Side-chain variants of a minibinder against a DUF1307 domain-containing protein

The site on this DUF1307 domain-containing protein from Erysipelotrichaceae posed a mixed chemical problem. Helices rich in leucine and tyrosine lay beside strands and loops bearing polar groups, so a binder had to cover nonpolar surface while compensating for any water displaced from those groups.

Target sequence: MKKKMVMFCMVLLLAACQGSAKDKNVSCEFDSGASGVTEKVDVTYDSDKKVKSLIVSQEAALADYLFEDYEVKELEQLYKDKYVNPNKKQEGLTFDISVDEKAKKLSVKVEVDTSKVSEADMTELGLNDFKKVDDLVKGLKANNYTCGKIK

Starting binder, 85 residues: MSEREQMREAARRLFALINARDVSSEEARELVERLEELAKEGPANNDDAREFLRKYKETDDDELKVSYASLAFGLLGPSPIHLKQ

Modelled complex:
Amino acid sequence: MKKKMVMFCMVLLLAACQGSAKDKNVSCEFDSGASGVTEKVDVTYDSDKKVKSLIVSQEAALADYLFEDYEVKELEQLYKDKYVNPNKKQEGLTFDISVDEKAKKLSVKVEVDTSKVSEADMTELGLNDFKKVDDLVKGLKANNYTCGKIK
Amino acid sequence: MSEREQMREAARRLFALINARDVSSEEARELVERLEELAKEGPANNDDAREFLRKYKETDDDELKVSYASLAFGLLGPSPIHLKQ
């Protein structure tokens, strides 16, 4: 009795995994090598290949001596001033900008809800062709990103 | 070729030199100076990026050169070497 229940539950777990595959994901990555800059674009899209959301993550390695001239909060504010516009709502955008002195790393993360974001704001981010996953991935590949496959 | 495309190409070339450990060559310096000039004609918030490019030229520390290049590129746009703008 208990063995059959356990096997049945494992089958149901696999079926639940199938249900979660309605939305699809593709990742594109860029690694500059010795410069220590990486960028990743994680794309969520639907069965019609319409992009539902994006996560753009940038990281830069920082030299130790940089912090003799710059405070952590100063570097973070420079980047916030570039990306965050206090005179606009920037709907559909969530920014996470951090400098970690211990890890020697600058991180910029931008989360995009395509149902809310304006085309003007996406143009400011440099993501003009973001609505269809095929167009977005084509543009990223043209800029030396390596991308997974689109279904 | 637009200013964004010229900036992207110059940045791409400079990253290639950094990957080859050639951060202090005449070519690297010329690319940094070109990026400085291209950034000069943009919006006023490019001033901080140009300052990092100036500091790239002034330091003898290779790791600082790489950091200044990375900081400048992040300020010139989301990623002027990776995306259209």
């Amino acid at each position: 009795m208990k063995k059959k229940m356990v096997m049945f539950c494992m089958v149901l777990l696999l079926a639940a995994c199938q249900g979660s595959a309605k939305d699809k994901n593709v990742s594109c990555e860029f690694d500059s090598g010795a410069s220590g800059v990486t960028e990743k674009v994680d794309v969520t899209y639907d069965s019609d290949k319409k992009v539902k959301s994006l996560i753009v993550s940038q990281e830069a390695a920082l030299a130790d001596y940089l912090f003799e001239d710059y405070e952590v909060k100063e570097l973070e504010q420079l980047y916030k001033d570039k990306y965050v516009n206090p005179n606009k709502k920037q709907e559909g955008l969530t920014f996470d900008i951090s400098v970690d002195e211990k890890a020697k790393k600058l991180s910029v993360k931008v989360e995009v809800d395509t149902s809310k974001v304006s085309e003007a704001d996406m143009t400011e981010l440099g993501l003009n062709d973001f609505k269809k996953v095929d167009d977005l991935v084509k543009g990223l590949k043209a800029n030396n990103y390596t991308c997974g496959k689109i279904k | 070729m637009s200013e964004r495309e010229q900036m992207r190409e110059a940045a791409r070339r400079l990253f290639a030199l950094i990957n080859a450990r050639d951060v202090s060559s005449e070519e690297a310096r010329e690319l940094v100076e070109r990026l400085e000039e291209l950034a000069k004609e943009g919006p006023a918030n490019n001033d901080d990026a140009r300052e990092f490019l100036r500091k790239y030229k002034e330091t003898d520390d290779d790791e600082l050169k790489v950091s200044y290049a990375s900081l400048a590129f992040g300020l010139l746009g989301p990623s002027p070497i990776h995306l259209k703008q």

All structures and binding effects described here were computed, and none was measured. Each mutant was made from, and compared with, the reference, meaning the best design up to that point. Mutations were carried forward only where stated.

(1) F to N at position 15 with L to Y at position 75 seemed to diminish predicted affinity greatly. In the reference, binder F15 lay against target S35 and V37, and binder L75 against target L78 and Y79. The mutant could not be placed reliably. Added polarity may have spoiled either patch.

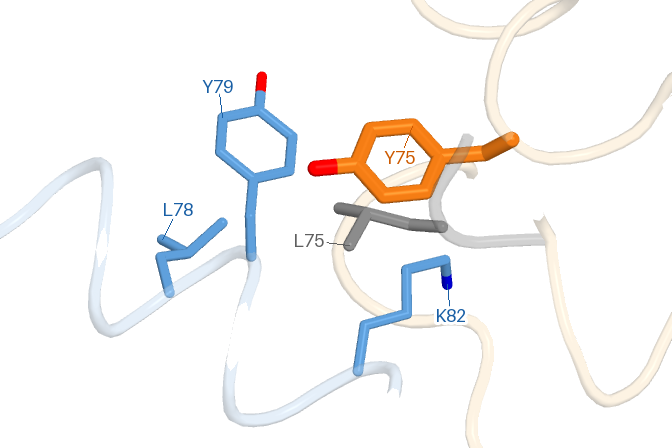
L to Y at position 75, with the old side chain gray, the new one orange, and target L78, Y79 and K82 blue. Throughout, dashed lines are the polar contacts of just the one model drawn; the text follows the consensus of the predictions, so the two can differ.

(2) Following R to Y at position 8 and Q to N at position 85, the binder was predicted to bind about as tightly as the reference. Position 8 made no persistent contact in either form, and position 85 only grazed the target, which probably explained the tolerance.

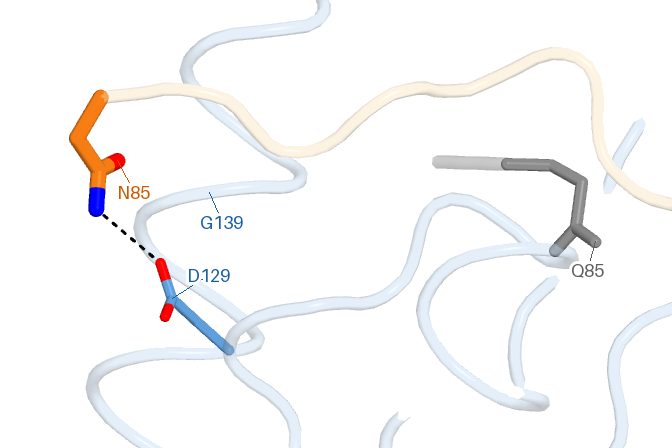
Q to N at position 85 with target D129 and G139, the old binder overlaid on the new pose.

(3) With I to F at position 18 and D to F at position 48 introduced, computed affinity fell sharply. Binder I18 had contacted target S35, and binder D48 target L78. No dependable complex emerged, perhaps because one or both rings were too bulky.

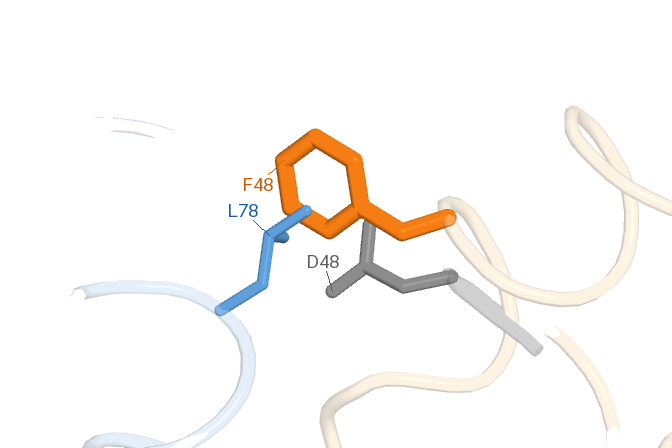
D to F at position 48 with target L78.

(4) Our calculations indicated that V to R at position 66 disfavored complex formation. The valine, on binder helix 4, had rested against target S35. The mutant's placement was uncertain, so its contacts offered no explanation.

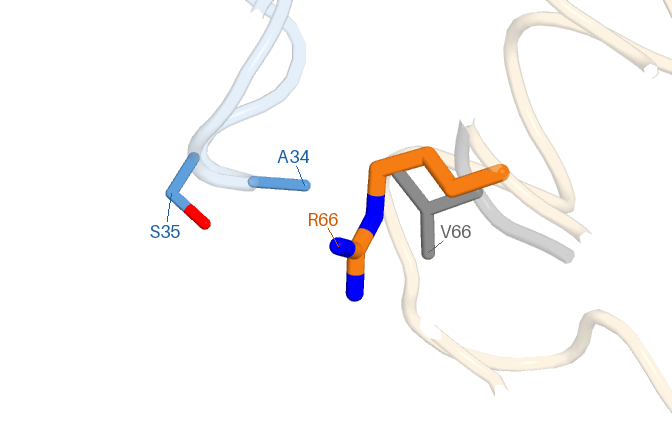
V to R at position 66 with target A34 and S35.

(5) Given F to K at position 52, the binder was expected to bind far worse. The ring, on binder helix 3, had covered target Y70 and L78, and no trustworthy pose remained without it. A flexible, charged lysine was presumably a poor partner for this hydrophobic pair.

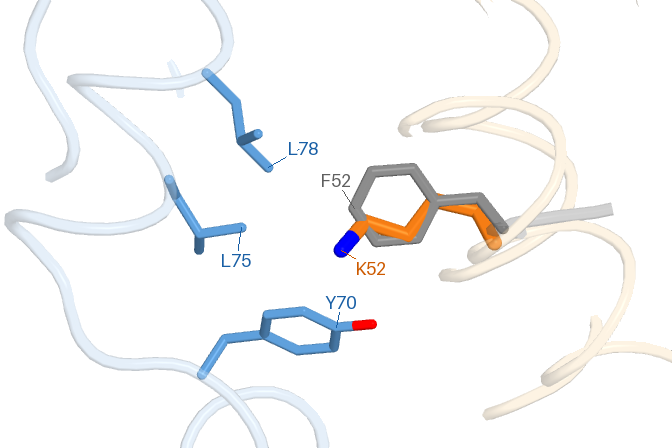
F to K at position 52 with target Y70, L75 and L78, the mutant overlaid on the earlier pose.

(6) R to P at position 12 with F to Y at position 52 appeared to reduce modelled affinity severely. Binder R12 had only brushed target N143, and the mutant's pose was unresolved. Proline may have disrupted binder helix 1, or the added hydroxyl may have fitted poorly against target Y70 and L78.

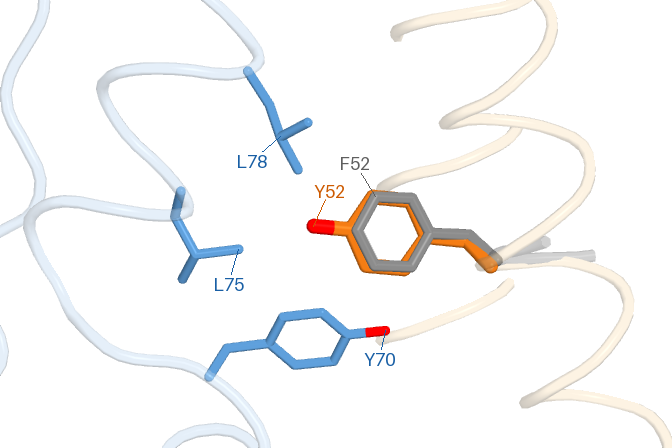
F to Y at position 52 with target Y70, L75 and L78, the mutant overlaid on the earlier pose.

(7) Following E to D at position 63, predicted binding was about as tight as before. Both acids merely skirted target A63, so shortening the side chain apparently sacrificed little.

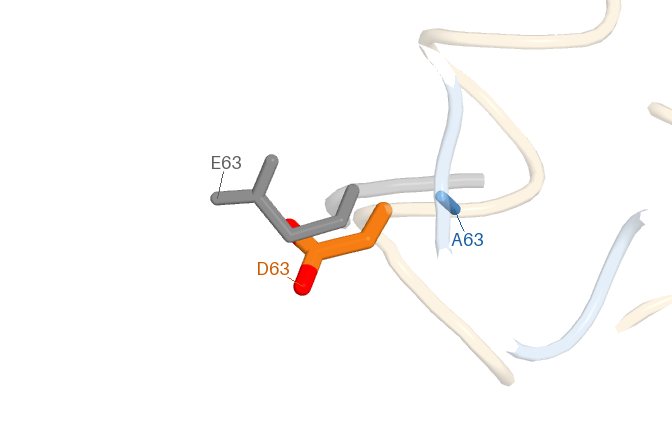
E to D at position 63 with target A63.

(8) With K to T at position 84 introduced, computed affinity rose greatly. Lysine, in the binder's C-terminal loop, had scarcely reached target G126 and N143. Threonine nestled against target N143 and Y145 and hydrogen-bonded through its backbone to the former, while the backbone of binder P80 gained a bond to target Q58. The compact, neutral residue probably let the loop settle closer. This mutant became the reference.

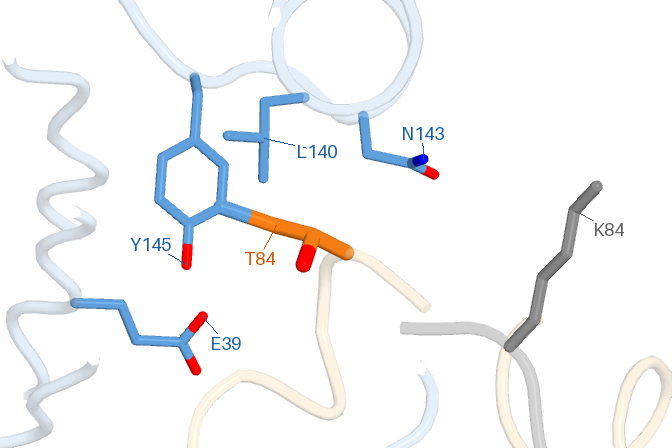
K to T at position 84 with target E39, L140, N143 and Y145, the old binder overlaid on the new pose.

(9) Our calculations indicated that V to R at position 66 with S to I at position 70 favored complex formation. Arginine kept the contact with target S35 and added hydrogen bonds to the backbone of target S35 and A61. Isoleucine met target V37, which serine had only grazed. Since arginine had fared worse in mutant 4, its fit may have depended on binder I70 or T84. Both mutations were carried forward.

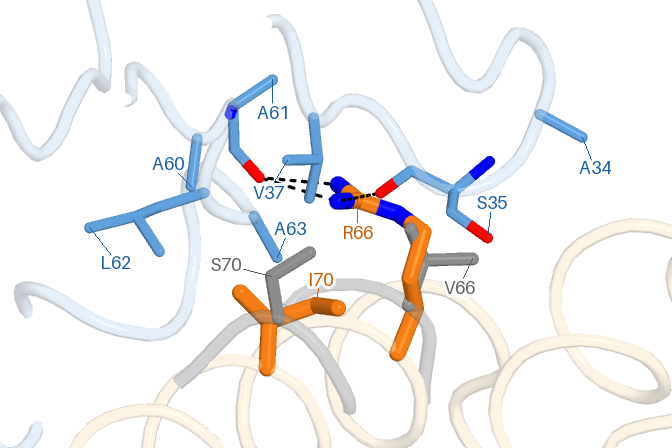
V to R at position 66 and S to I at position 70, with target residues including S35, V37 and A61.

(10) Given G to Y at position 74 and P to F at position 78, the binder was expected to bind better. Tyrosine reached target Q58, Y79 and L106 and preserved glycine's backbone hydrogen bond to target Y83. Phenylalanine gave up proline's contact with target E124 and found no lasting partner. Binder N45 also gained contact with target K82, and binder P80 with target F30. The two contributions could not be separated, and both mutations entered the reference.

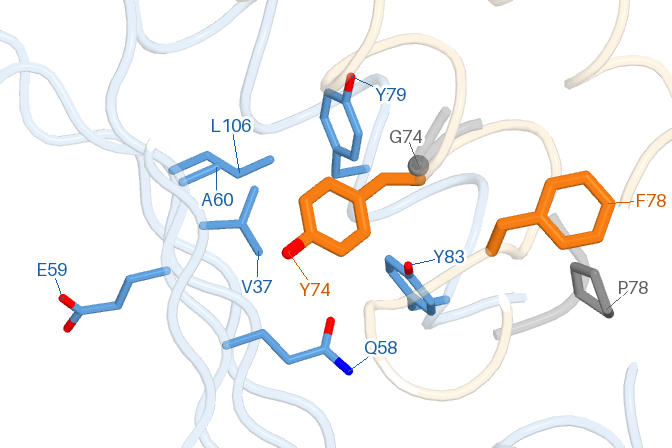
G to Y at position 74 and P to F at position 78, with target residues including Q58, Y79, Y83 and L106.

(11) N to A at position 19 with Y to G at position 74 seemed to enhance predicted affinity. Alanine forfeited hydrogen bonds to target S35, and glycine kept only the backbone bond to target Y83. These losses did not explain the gain, but the binder may have reseated: its F15, I70 and I81 gained interactions with target V37, Y79 and L127, respectively. Both mutations were retained.

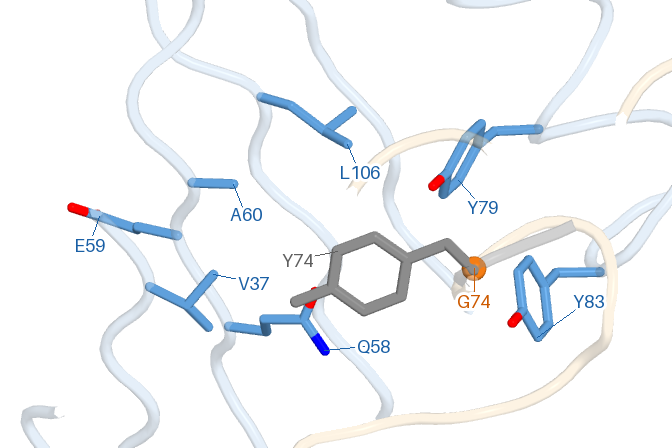
Y to G at position 74, with target residues including Q58, Y79, Y83 and L106.

(12) Following Y to I at position 68 and T to Y at position 84, the binder was predicted to bind far less tightly. Position 68 largely withdrew from target L66. Binder Y84 lay against target F30 and N144 but lacked threonine's hydrogen bonds to target N143. Either loss could have been responsible.

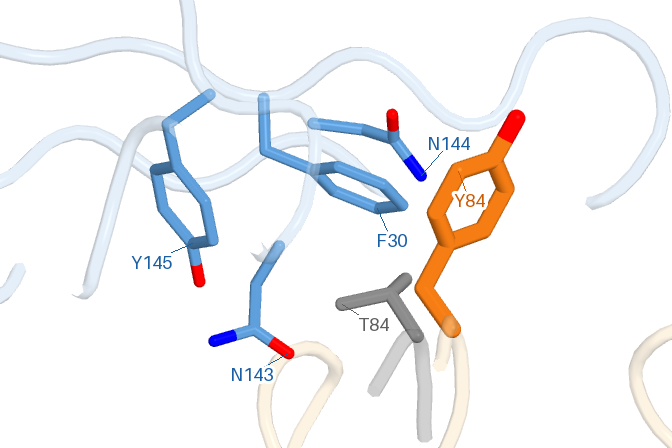
T to Y at position 84 with target F30, N143, N144 and Y145.

(13) With T to N at position 84 introduced, computed affinity held roughly steady. Asparagine retained the contact with target F30 and the hydrogen bond to the backbone of target N143, though not the bond to its side chain. A small, neutral polar residue apparently sufficed. The reference kept threonine.

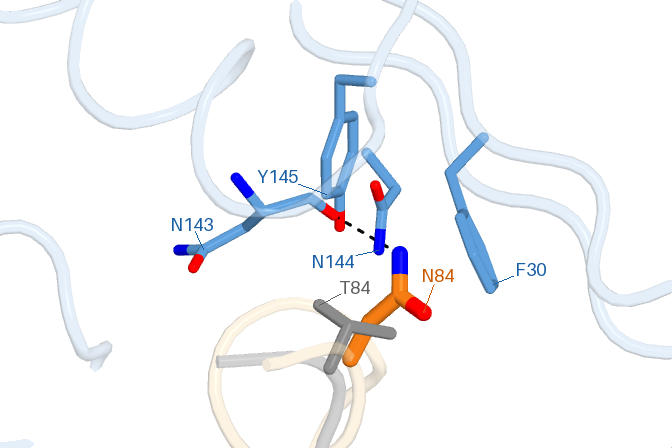
T to N at position 84 with target F30, N143, N144 and Y145.

(14) Our calculations indicated that A to N at position 19 with I to E at position 81 strongly disfavored complex formation. Binder I81 had sat among target G126, L127, L140 and Y145, and the mutant had no credible pose. Earlier references had accommodated asparagine at position 19, so a charge in this hydrophobic pocket was the likelier cause.

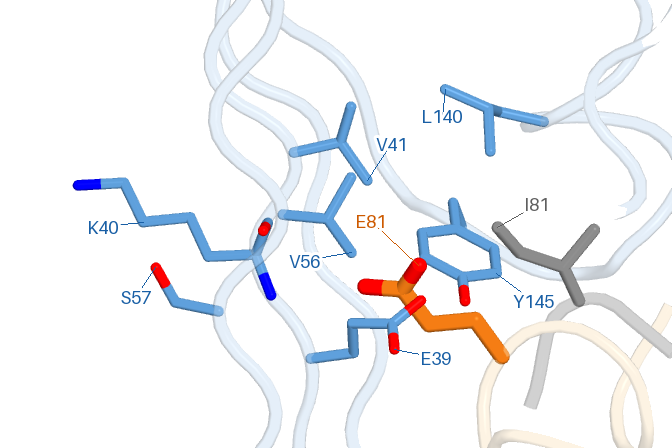
I to E at position 81 with target residues including V41, V56, L140 and Y145, the mutant overlaid on the earlier pose.

(15) Given N to G at position 45 and H to R at position 82, the binder was expected to bind worse. Glycine lost the contact with target K82 and may have loosened binder helix 3. Histidine had hydrogen-bonded to the backbone of target E124 and leaned on target L125, whereas arginine moved both interactions to target G126.

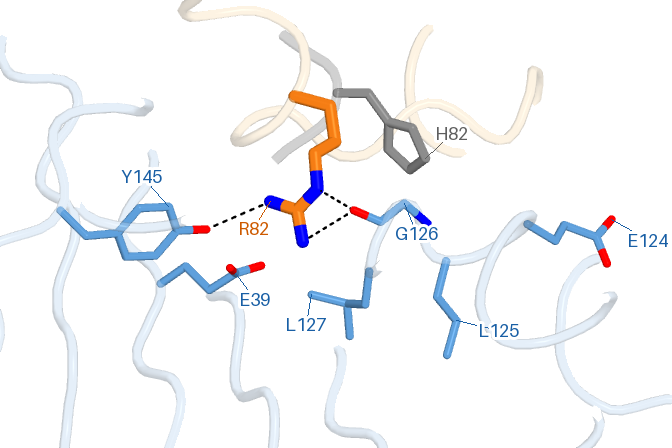
H to R at position 82, with target residues including E124, L125 and G126.

(16) S to N at position 67 with S to E at position 79 appeared to lower modelled affinity steeply. Binder S67 had fitted against target L62 and bonded to the backbone of target A63, while binder S79 lay near target E39. No reliable complex was obtained. Crowding by asparagine and repulsion between glutamates were both plausible.

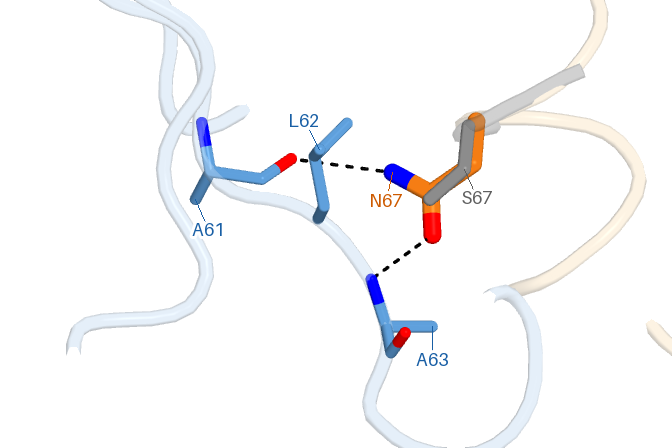
S to N at position 67 with target A61, L62 and A63.

(17) Following R to T at position 21, predicted binding roughly matched the reference. Arginine, in a binder loop, had lain against target A34, which threonine hardly reached. That contact seemed to contribute little.

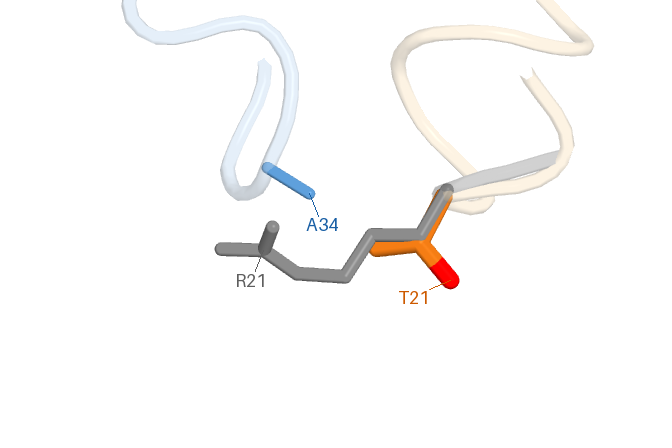
R to T at position 21 with target A34.

(18) With L to F at position 75 and I to F at position 81 introduced, computed affinity fell greatly. Binder F75 still met target L78 and Y79, and binder F81 exchanged target Y145 for V41 and V56. However, binder D48 and F52 parted from target L78, and binder L71 from target L62. One or both rings may have wedged the helices away from the target.

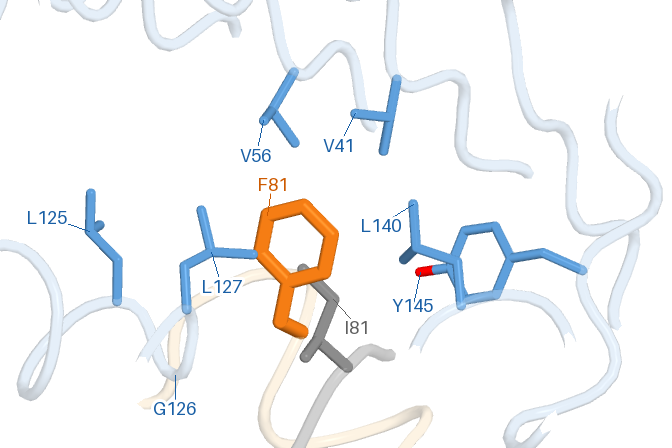
I to F at position 81, with target residues including V41, V56, L127 and L140.

(19) Our calculations indicated that E to F at position 51 with F to G at position 78 strongly disfavored complex formation. Binder F51 engaged target Y70, which glutamate had only brushed, but binder K55, F15 and L64 lost contact with target Y70, F30 and A63, respectively. Position 78 remained marginal to the interface. The new ring may have shifted the binder, or glycine may have made its loop too flexible.

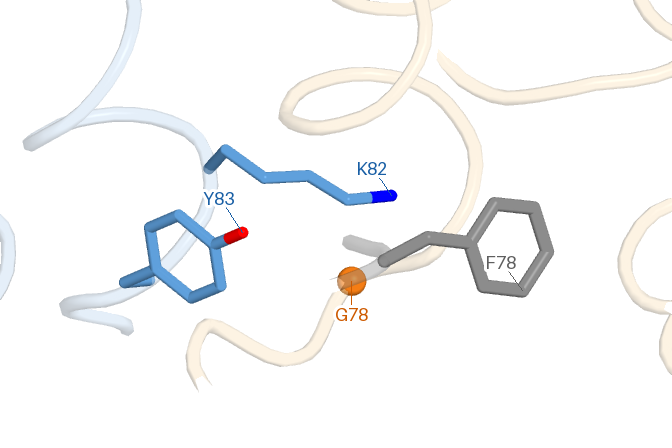
F to G at position 78 with target K82 and Y83, the old binder overlaid on the new pose.

The best design overall was mutant 11, which had a confidently modelled interface and was predicted to bind far better than the start. It carried N to A at position 19, V to R at position 66, S to I at position 70, P to F at position 78 and K to T at position 84.

Final sequence: MSEREQMREAARRLFALIAARDVSSEEARELVERLEELAKEGPANNDDAREFLRKYKETDDDELKRSYAILAFGLLGFSPIHLTQ

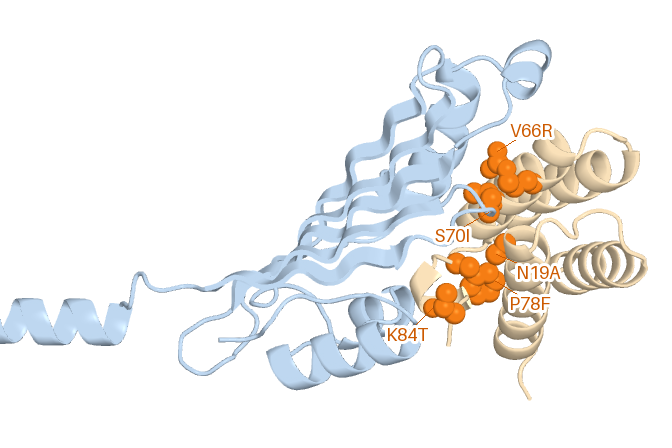
The final complex, with the target pale blue, the binder pale orange and side chains differing from the start as orange spheres.

The predictions favored closely fitted nonpolar coverage of this target. Binder F52, L64, Y68, L71 and L75 covered the surface around target L66, Y70, L78 and Y79. Binder F15 and I70 met target V37, and binder I81 occupied the pocket at target L127 and L140. Around these patches, binder S67, H82 and R66 hydrogen-bonded to the target backbone, although R66 was favored only in designs also carrying I70 and T84. The clearest single-position preferences were for phenylalanine over lysine at binder position 52, and for a compact, neutral polar residue, threonine or asparagine, at position 84. Peripheral binder positions 8, 21, 63 and 85 tolerated the mutations tried. Largely on the evidence of paired mutations, the predictions favored avoiding charge in the hydrophobic patches, bulkier replacements at binder positions 18, 48, 67, 75, 81 and 84, and proline within helix 1.